Client: Which surface of the target, a DUF1871 family protein from Peribacillus, does this antibody Fv cover?

Target: MAEDLYSQVQKLLENWDPFEVGADGYETEIAECMQAIYEVDSVEELSAKIINIYEFSFGEVIKIEDAKKIAAEILLLKEQSSCS

Starting design: VH: EVQLVESGAEVKKPGASVKVSCKASGYTSRKDFMHWVRQAPGQRLEWMGWILLNNGTTKYSQKFQDRVTITRDTSASTAYMELSSLRSEDTAIYYCARLPQTKTPSGRLKNGRYFAYWGQGTLVTVSS VL: QSALTQPASVSGSPGQSITISCTGTSSDIGRYNYVSWFQQHPGKAPKLMLYDVSKRPSGVSSRFSGSKSGNTASLTISGLQAEDEADYYCSSLISAMEFVFGGGTKLTVL

Modelled complex:
């Protein structure tokens, strides 16, 4: 079965695991990130939302460079999915 | 169990500032937020902002960002909300509130998305 | 700052069921499943009755239930009791990790 965008982003974020809580520990954050990717189009905007989402859950600030890296990967998946 | 105790009622004149304190007790992590919410007489609840107790980072609602300052003490057990340039419309009960924390299987705490714990409220009256 | 829309008042008789609506937009209730309901008696702080649309905290009666469809969330109270007479507020997470509240509904038990 072809993997949809949600499943691709879910796997990406579970593997990222920035707070070492395990792949199953980010259900809330992944759902919020999926909403965020439809609001914004840039690495800068998405990385800011990712930082806020994870900070709100875990009380820790992700380094901007790490957030930008994961945001860029997500936007690439989004672009590839729309070109199917 | 988290308990939140706020400072006592205040009476202020227009143009003054007020600083309300909120002391938390019970089992909490410093990686937690203290939120502030106000309620004018007969009016809806209004979210004002939060502070991350760990490092003092804040977020304010756009309505209050020019007049509100939220801080915490070095122990992170007490947070403060200061509202400046008071007007009669600022007469309200000011609440501190916190999100619940749950433990992930790895033992790390994770915040929810709802206000589980509320202070008793602090009445601030602004009158000439 | 936007607000969630609630009816100003609802009423019911002891033993009946009532439903209070809370209508937002695709940016809050329509986007997230983080709807909460608070009960507030005069002179008291709000008390959490439901969170995450339909979940009850420990100690809250199963008479309180919640649901959501599109941009509208609902609180249903079955088996109304005199003690249920209070103001009820909904809340939702919105974009930018901020919260918004409804205008409140006064429940009268007749």
């Amino acid at each position: 079965m072809a993997e949809d965008l949600y499943s691709q982003v879910q796997k990406l974020l579970e593997n990222w695991d920035p707070f070492e809580v395990g792949a199953d520990g980010y259900e809330t954050e992944i759902a919020e990130c999926m909403q965020a990717i439809y609001e914004v189009d840039s690495v800068e905007e998405l990385s800011a939302k990712i930082i806020n989402i994870y900070e709100f859950s875990f009380g820790e600030v992700i380094k901007i460079e790490d957030a930008k890296k994961i945001a860029a990967e997500i936007l690439l998946l989004k672009e590839q999915s729309s070109c199917s | 169990e988290v308990q939140l105790v706020e400072s006592g009622a205040e009476v202020k004149k227009p143009g003054a500032s007020v600083k309300v304190s909120c002391k938390a007790s019970g089992y909490t992590s410093r990686k937690d937020f203290m939120h502030w919410v106000r309620q004018a007489p007969g009016q809806r609840l209004e979210w004002m902002g939060w502070i991350l107790l760990n490092n003092g980072t804040t977020k304010y609602s756009q309505k209050f960002q020019d007049r509100v300052t939220i801080t915490r003490d070095t122990s992170a057990s007490t947070a403060y909300m200061e509202l400046s340039s008071l007007r009669s419309e600022d007469t309200a009960i000011y609440y501190c509130a916190r999100l619940p924390q749950t433990k992930t299987p790895s033992g790390r705490l994770k915040n929810g998305r709802y206000f589980a714990y509320w202070g008793q409220g602090t009445l601030v009256t602004v009158s000439s | 700052q936007s607000a969630l829309t609630q009816p100003a008042s609802v009423s019911g008789s002891p033993g009946q069921s009532i439903t209070i609506s809370c209508t937002g937009t695709s940016s809050d209730i329509g986007r997230y499943n983080y709807v909460s309901w608070f009960q507030q008696h005069p002179g008291k702080a709000p008390k959490l009755m439901l969170y995450d649309v339909s979940k009850r905290p420990s100690g809250v009666s199963s008479r309180f239930s919640g649901s959501k469809s599109g941009n509208t969330a609902s609180l249903t109270i079955s088996g109304l009791q005199a003690e249920d007479e209070a103001d009820y507020y909904c809340s939702s997470l919105i974009s930018a990790m901020e919260f918004v509240f409804g205008g409140g509904t006064k429940l009268t038990v007749l």

Consultant: It covers an acidic, largely helical patch including E29, E32, E39 and F56, with loops around V21 and E60. Antibody residues are marked heavy or light, the rest are the target's, and numbering is sequential along each chain. Every structure and binding outcome here is computed, not measured.

Client: What does heavy R113->Y do? The arginine forms a salt bridge with E32, lies against F56 and hydrogen-bonds to S57.

Consultant: It is predicted to weaken binding greatly. No reliable pose emerges, perhaps because tyrosine cannot supply the charge that complements E32.

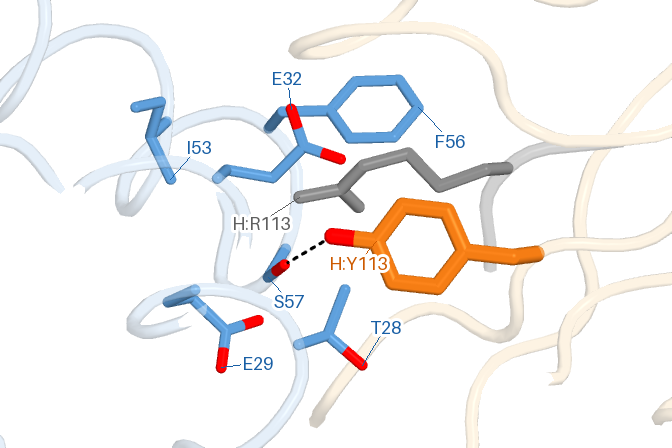
Heavy R113->Y near E32, F56 and S57, with the old side chain gray, the new orange and target residues blue. Throughout, dashed lines are the polar contacts of just the one model drawn; the discussion ignores those that don't recur across predictions.

Client: And heavy S106->W, where serine touches V21?

Consultant: This mutant is more likely to bind, by the model, and becomes the parent. Tryptophan covers V21 and G22, and heavy N111 gains a hydrogen bond to the S57 backbone. Either change may help in this background.

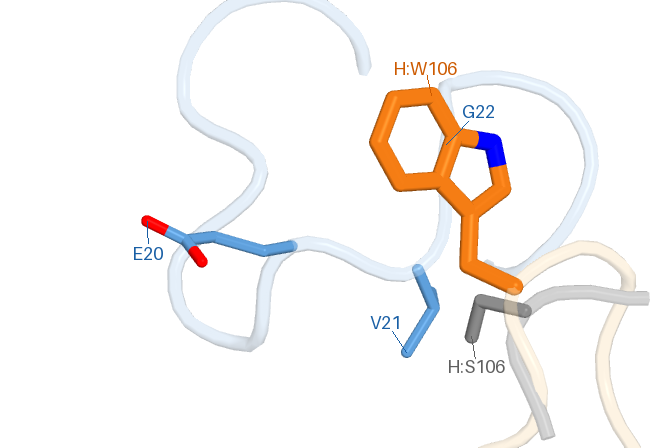
Heavy S106->W beside E20, V21 and G22.

Client: What about heavy H35->L/N54->D with light R31->Y/L93->Y? Heavy H35 and light L93 contact F56, heavy N54 grazes G59, and light R31 touches Q35 and pairs with E39.

Consultant: Together they are predicted to stabilize the complex, and all carry forward. Light Y93 rests against F56, while light Y31 touches Q35 and hydrogen-bonds to E39. Neither new heavy residue makes lasting contact. Aromatic packing around F56 may help, but no substitution can be credited alone.

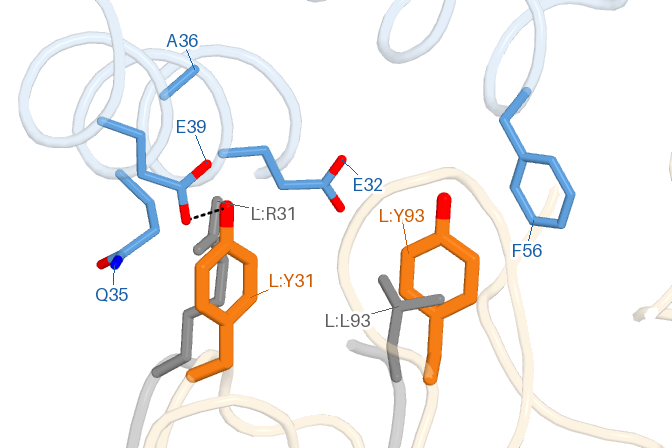
Light R31->Y/L93->Y with Q35, E39 and F56.

Client: How does heavy N55->M/T104->A/L109->V/R113->Q fare? In that chain, N55 brushes E55, T104 meets V21, L109 skims S57 and F58, and R113 pairs with E32.

Consultant: The model makes it much less likely to bind. All the new residues make only glancing contacts, and heavy W106 and R108 slip off V21. Losing the E32 salt bridge is a plausible contributor.

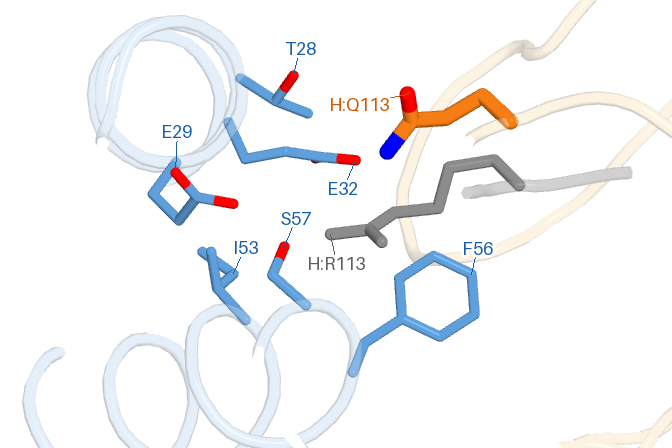
Heavy R113->Q near T28, E32 and F56.

Client: Take heavy N111->D with light Y31->R/M97->Q. The asparagine hydrogen-bonds to the backbone of F56 and S57, the tyrosine meets Q35 and E39, and the methionine touches N52 and F56.

Consultant: This combination is predicted to destabilize the complex severely, leaving no dependable pose. Aspartate may be responsible, since its side chain cannot donate hydrogen bonds and brings negative charge to an acidic surface.

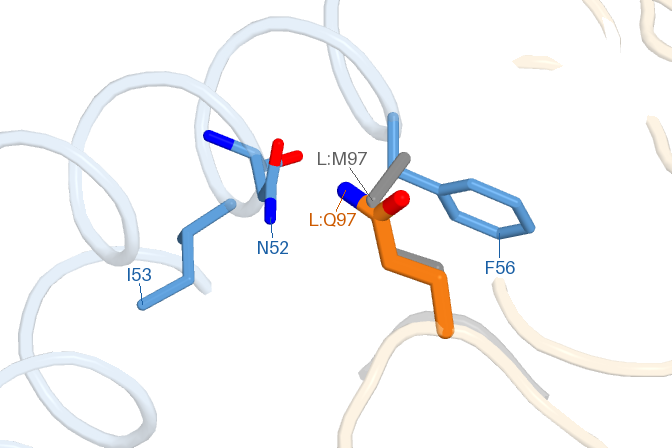
Light M97->Q laid onto the parent's pose, near N52, I53 and F56.

Client: And heavy R108->P/N111->I with light Y31->G? The arginine contacts F19, V21 and F58 and pairs with E60; the others hold the F56 and S57 backbone and the E39 region.

Consultant: Binding is predicted to weaken sharply, and the antibody cannot be placed with confidence. Each substitution removes a polar contact, and proline may also distort CDR-H3.

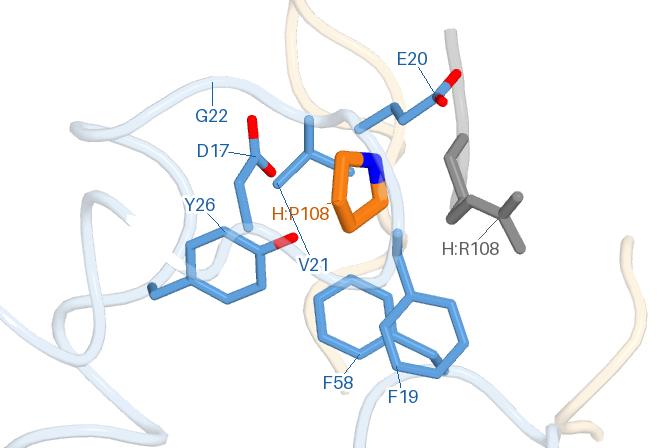
Heavy R108->P laid onto the parent's pose, near F19, V21 and F58.

Client: What of heavy F33->L/R113->T with light Y93->G? All three original residues touch F56.

Consultant: That mutant is far less likely to bind, by the model. Heavy L33 still meets F56, but heavy T113 only grazes it and cannot pair with E32, and light G93 loses contact. New hydrogen bonds to E55 apparently cannot compensate.

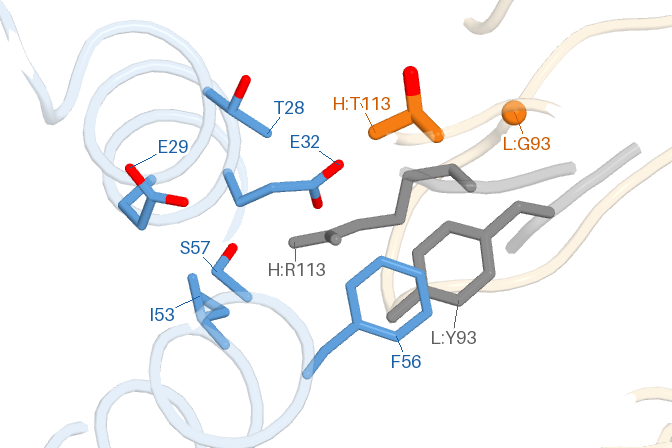
Heavy R113->T and light Y93->G around E32, F56 and S57.

Client: Consider heavy L99->T/W106->E/R108->H with light Y93->M. The leucine and tyrosine flank F56, the tryptophan covers E20 and V21, and the arginine reaches F19, V21, F58 and E60.

Consultant: A large destabilization is predicted. Heavy E106 sits near the like-charged D24, heavy H108 keeps only V21, and light M93 shifts to E32, although heavy T99 retains F56. Repulsion and the lost E60 salt bridge probably contribute.

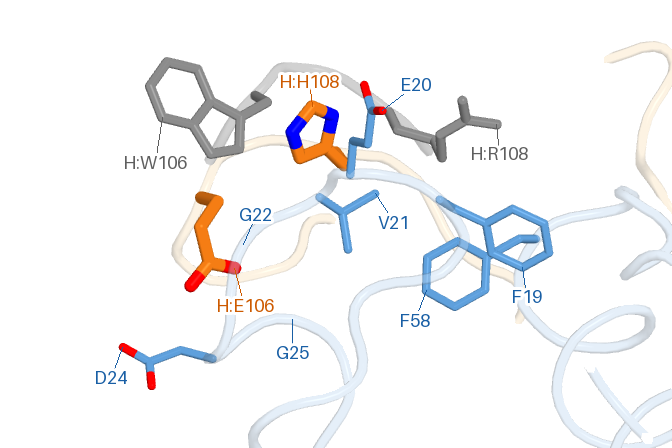
Heavy W106->E/R108->H near F19, V21 and D24.

Client: What happens with light Y34->R? The tyrosine hydrogen-bonds to E32.

Consultant: Predicted binding is essentially unchanged, so the parent stays. Arginine forms a salt bridge with E32, while heavy R108 loses its hydrogen bond to the F19 backbone. Another positive charge may add little where heavy R113 already pairs with E32.

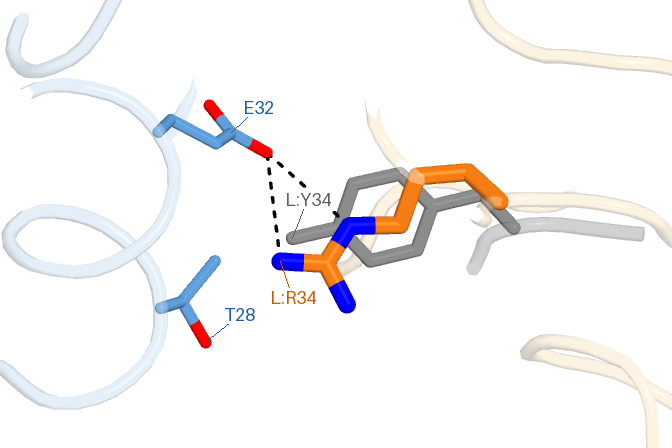
Light Y34->R beside T28 and E32.

Client: And heavy N55->Q/R113->D with light Y31->H/F99->A? In order, these residues brush E55, pair with E32, hydrogen-bond to E39 and touch F56.

Consultant: The substitutions are predicted to weaken binding drastically. Without a trustworthy pose the cause is uncertain, but aspartate could repel E32, and alanine would cover less of F56.

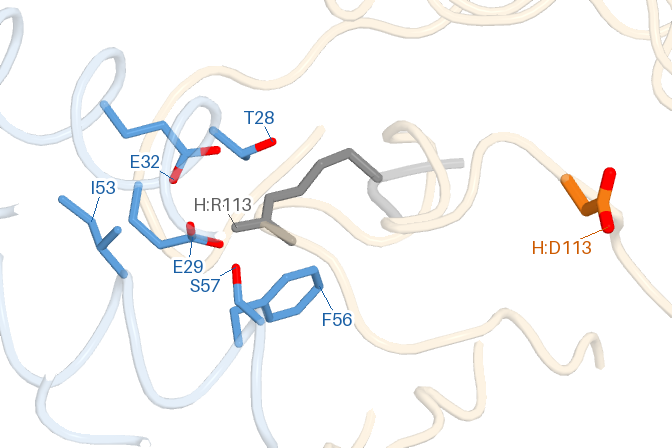
Heavy R113->D laid onto the parent's pose, near E29, E32 and F56.

Client: How about heavy D32->Q with light Y31->R/I94->N? Only the tyrosine consistently touches the target, at Q35 and E39.

Consultant: This set is predicted to strengthen binding and becomes the parent. Light R31 restores the E39 salt bridge, while the other two still make no lasting contact. A more positive net charge plausibly suits this acidic surface, though the individual effects are unresolved.

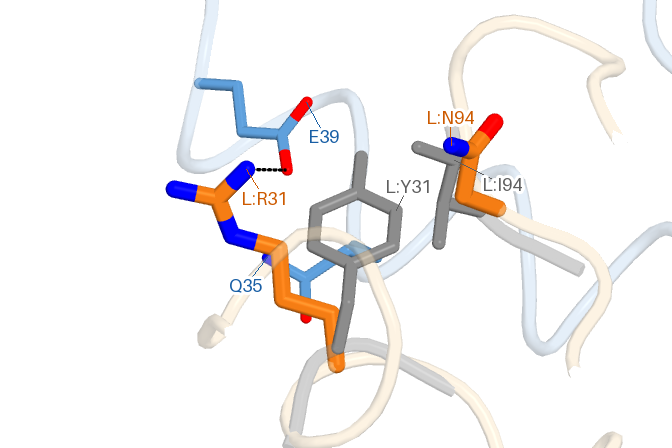
Light Y31->R/I94->N with Q35 and E39.

Client: What comes of heavy R108->L/R113->Y with light Y32->V? The arginines pair with E60 and E32, and the tyrosine lies against E32 and Q35.

Consultant: By the model, binding becomes far less likely. Heavy L108 keeps F19, V21 and F58, and heavy Y113 keeps F56 and the S57 hydrogen bond. However, both salt bridges vanish and light V32 loses contact, suggesting that packing cannot replace charge pairing here.

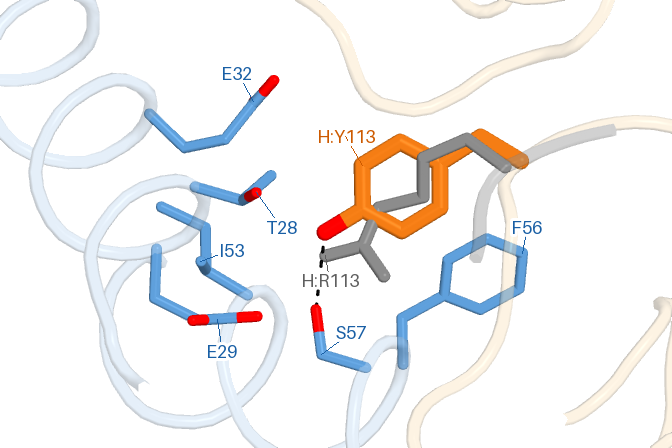
Heavy R113->Y among T28, E32, F56 and S57.

Client: And the reversal, heavy W106->S? Tryptophan now spans E20, V21 and G22.

Consultant: The complex is predicted to be about as stable, and the parent keeps tryptophan. Serine touches V21 and hydrogen-bonds to D24, which may offset the lost packing. Tryptophan's earlier advantage seems to depend on context.

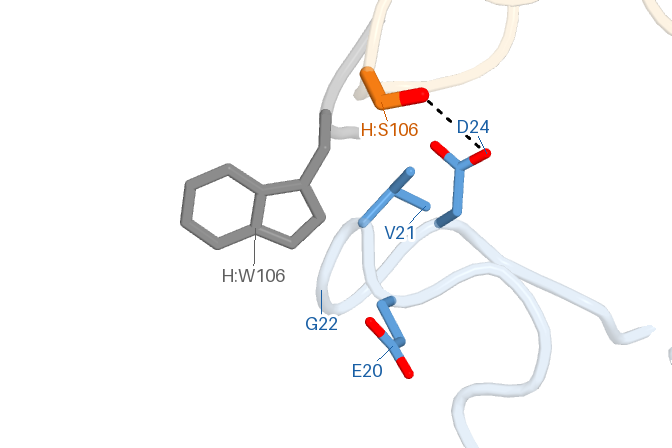
Heavy W106->S near E20, V21, G22 and D24.

Client: What about light Y32->R/Y93->V/S95->N? The first tyrosine meets E32 and Q35, the second meets F56, and the serine grazes K49.

Consultant: This mutant is less likely to bind, by the model. Light R32 pairs with E32, and light N95 hydrogen-bonds to E39 and touches K49, but light V93 leaves F56. The lost aromatic packing may outweigh those polar gains.

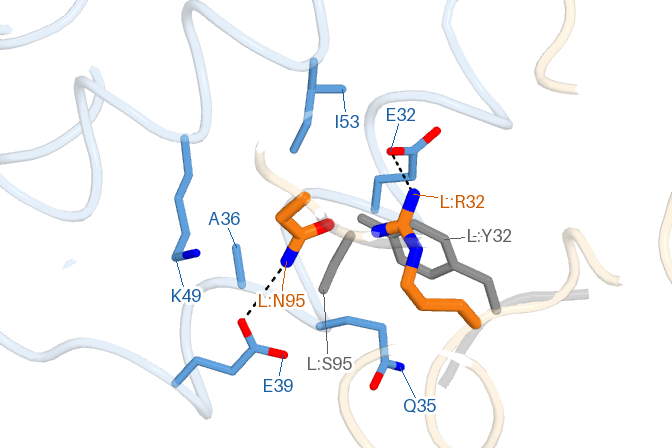
Light Y32->R/S95->N near E32, E39 and K49.

Client: And heavy L99->R, where leucine sits against F56?

Consultant: It is predicted to destabilize the complex greatly. Arginine still touches F56 and hydrogen-bonds to its backbone, but heavy N111 loses its own bond there and its packing against S57. The long, charged side chain probably disrupts that arrangement.

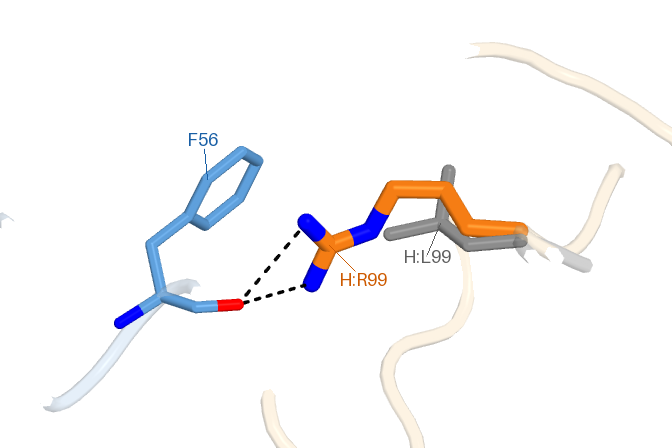
Heavy L99->R beside F56.

Client: Which design is best overall?

Consultant: The parent carrying heavy D32->Q/H35->L/N54->D/S106->W and light L93->Y/I94->N. It has a confidently predicted interface and is far more likely to bind than the starting design, by the model.

Its sequence: VH: EVQLVESGAEVKKPGASVKVSCKASGYTSRKQFMLWVRQAPGQRLEWMGWILLDNGTTKYSQKFQDRVTITRDTSASTAYMELSSLRSEDTAIYYCARLPQTKTPWGRLKNGRYFAYWGQGTLVTVSS VL: QSALTQPASVSGSPGQSITISCTGTSSDIGRYNYVSWFQQHPGKAPKLMLYDVSKRPSGVSSRFSGSKSGNTASLTISGLQAEDEADYYCSSYNSAMEFVFGGGTKLTVL

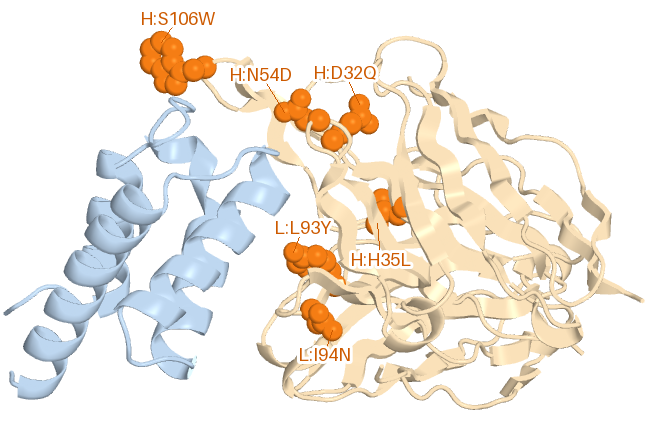
The final complex, with the target pale blue, the binder pale orange and side chains differing from the start as orange spheres.

Client: So what does this target want from a binder?

Consultant: The predictions favor aromatic and nonpolar side chains around F56, supplied by heavy F33, W50 and L99 and light Y93, M97 and F99. Beside them, heavy N111 offers a neutral amide to the target's backbone. Positive charges should meet particular glutamates: heavy R113 with E32, heavy R108 with E60, heavy K110 with E29 and light R31 with E39.

Single substitutions make the clearest case for heavy R113 and L99; the rest is inferred from combinations or contacts. Heavy 106 accepts tryptophan or serine, and light 34 tyrosine or arginine. The predictions argue against replacing heavy R113, putting acidic residues on the contact face of CDR-H3, stripping aromatics from around F56, or placing arginine at heavy 99.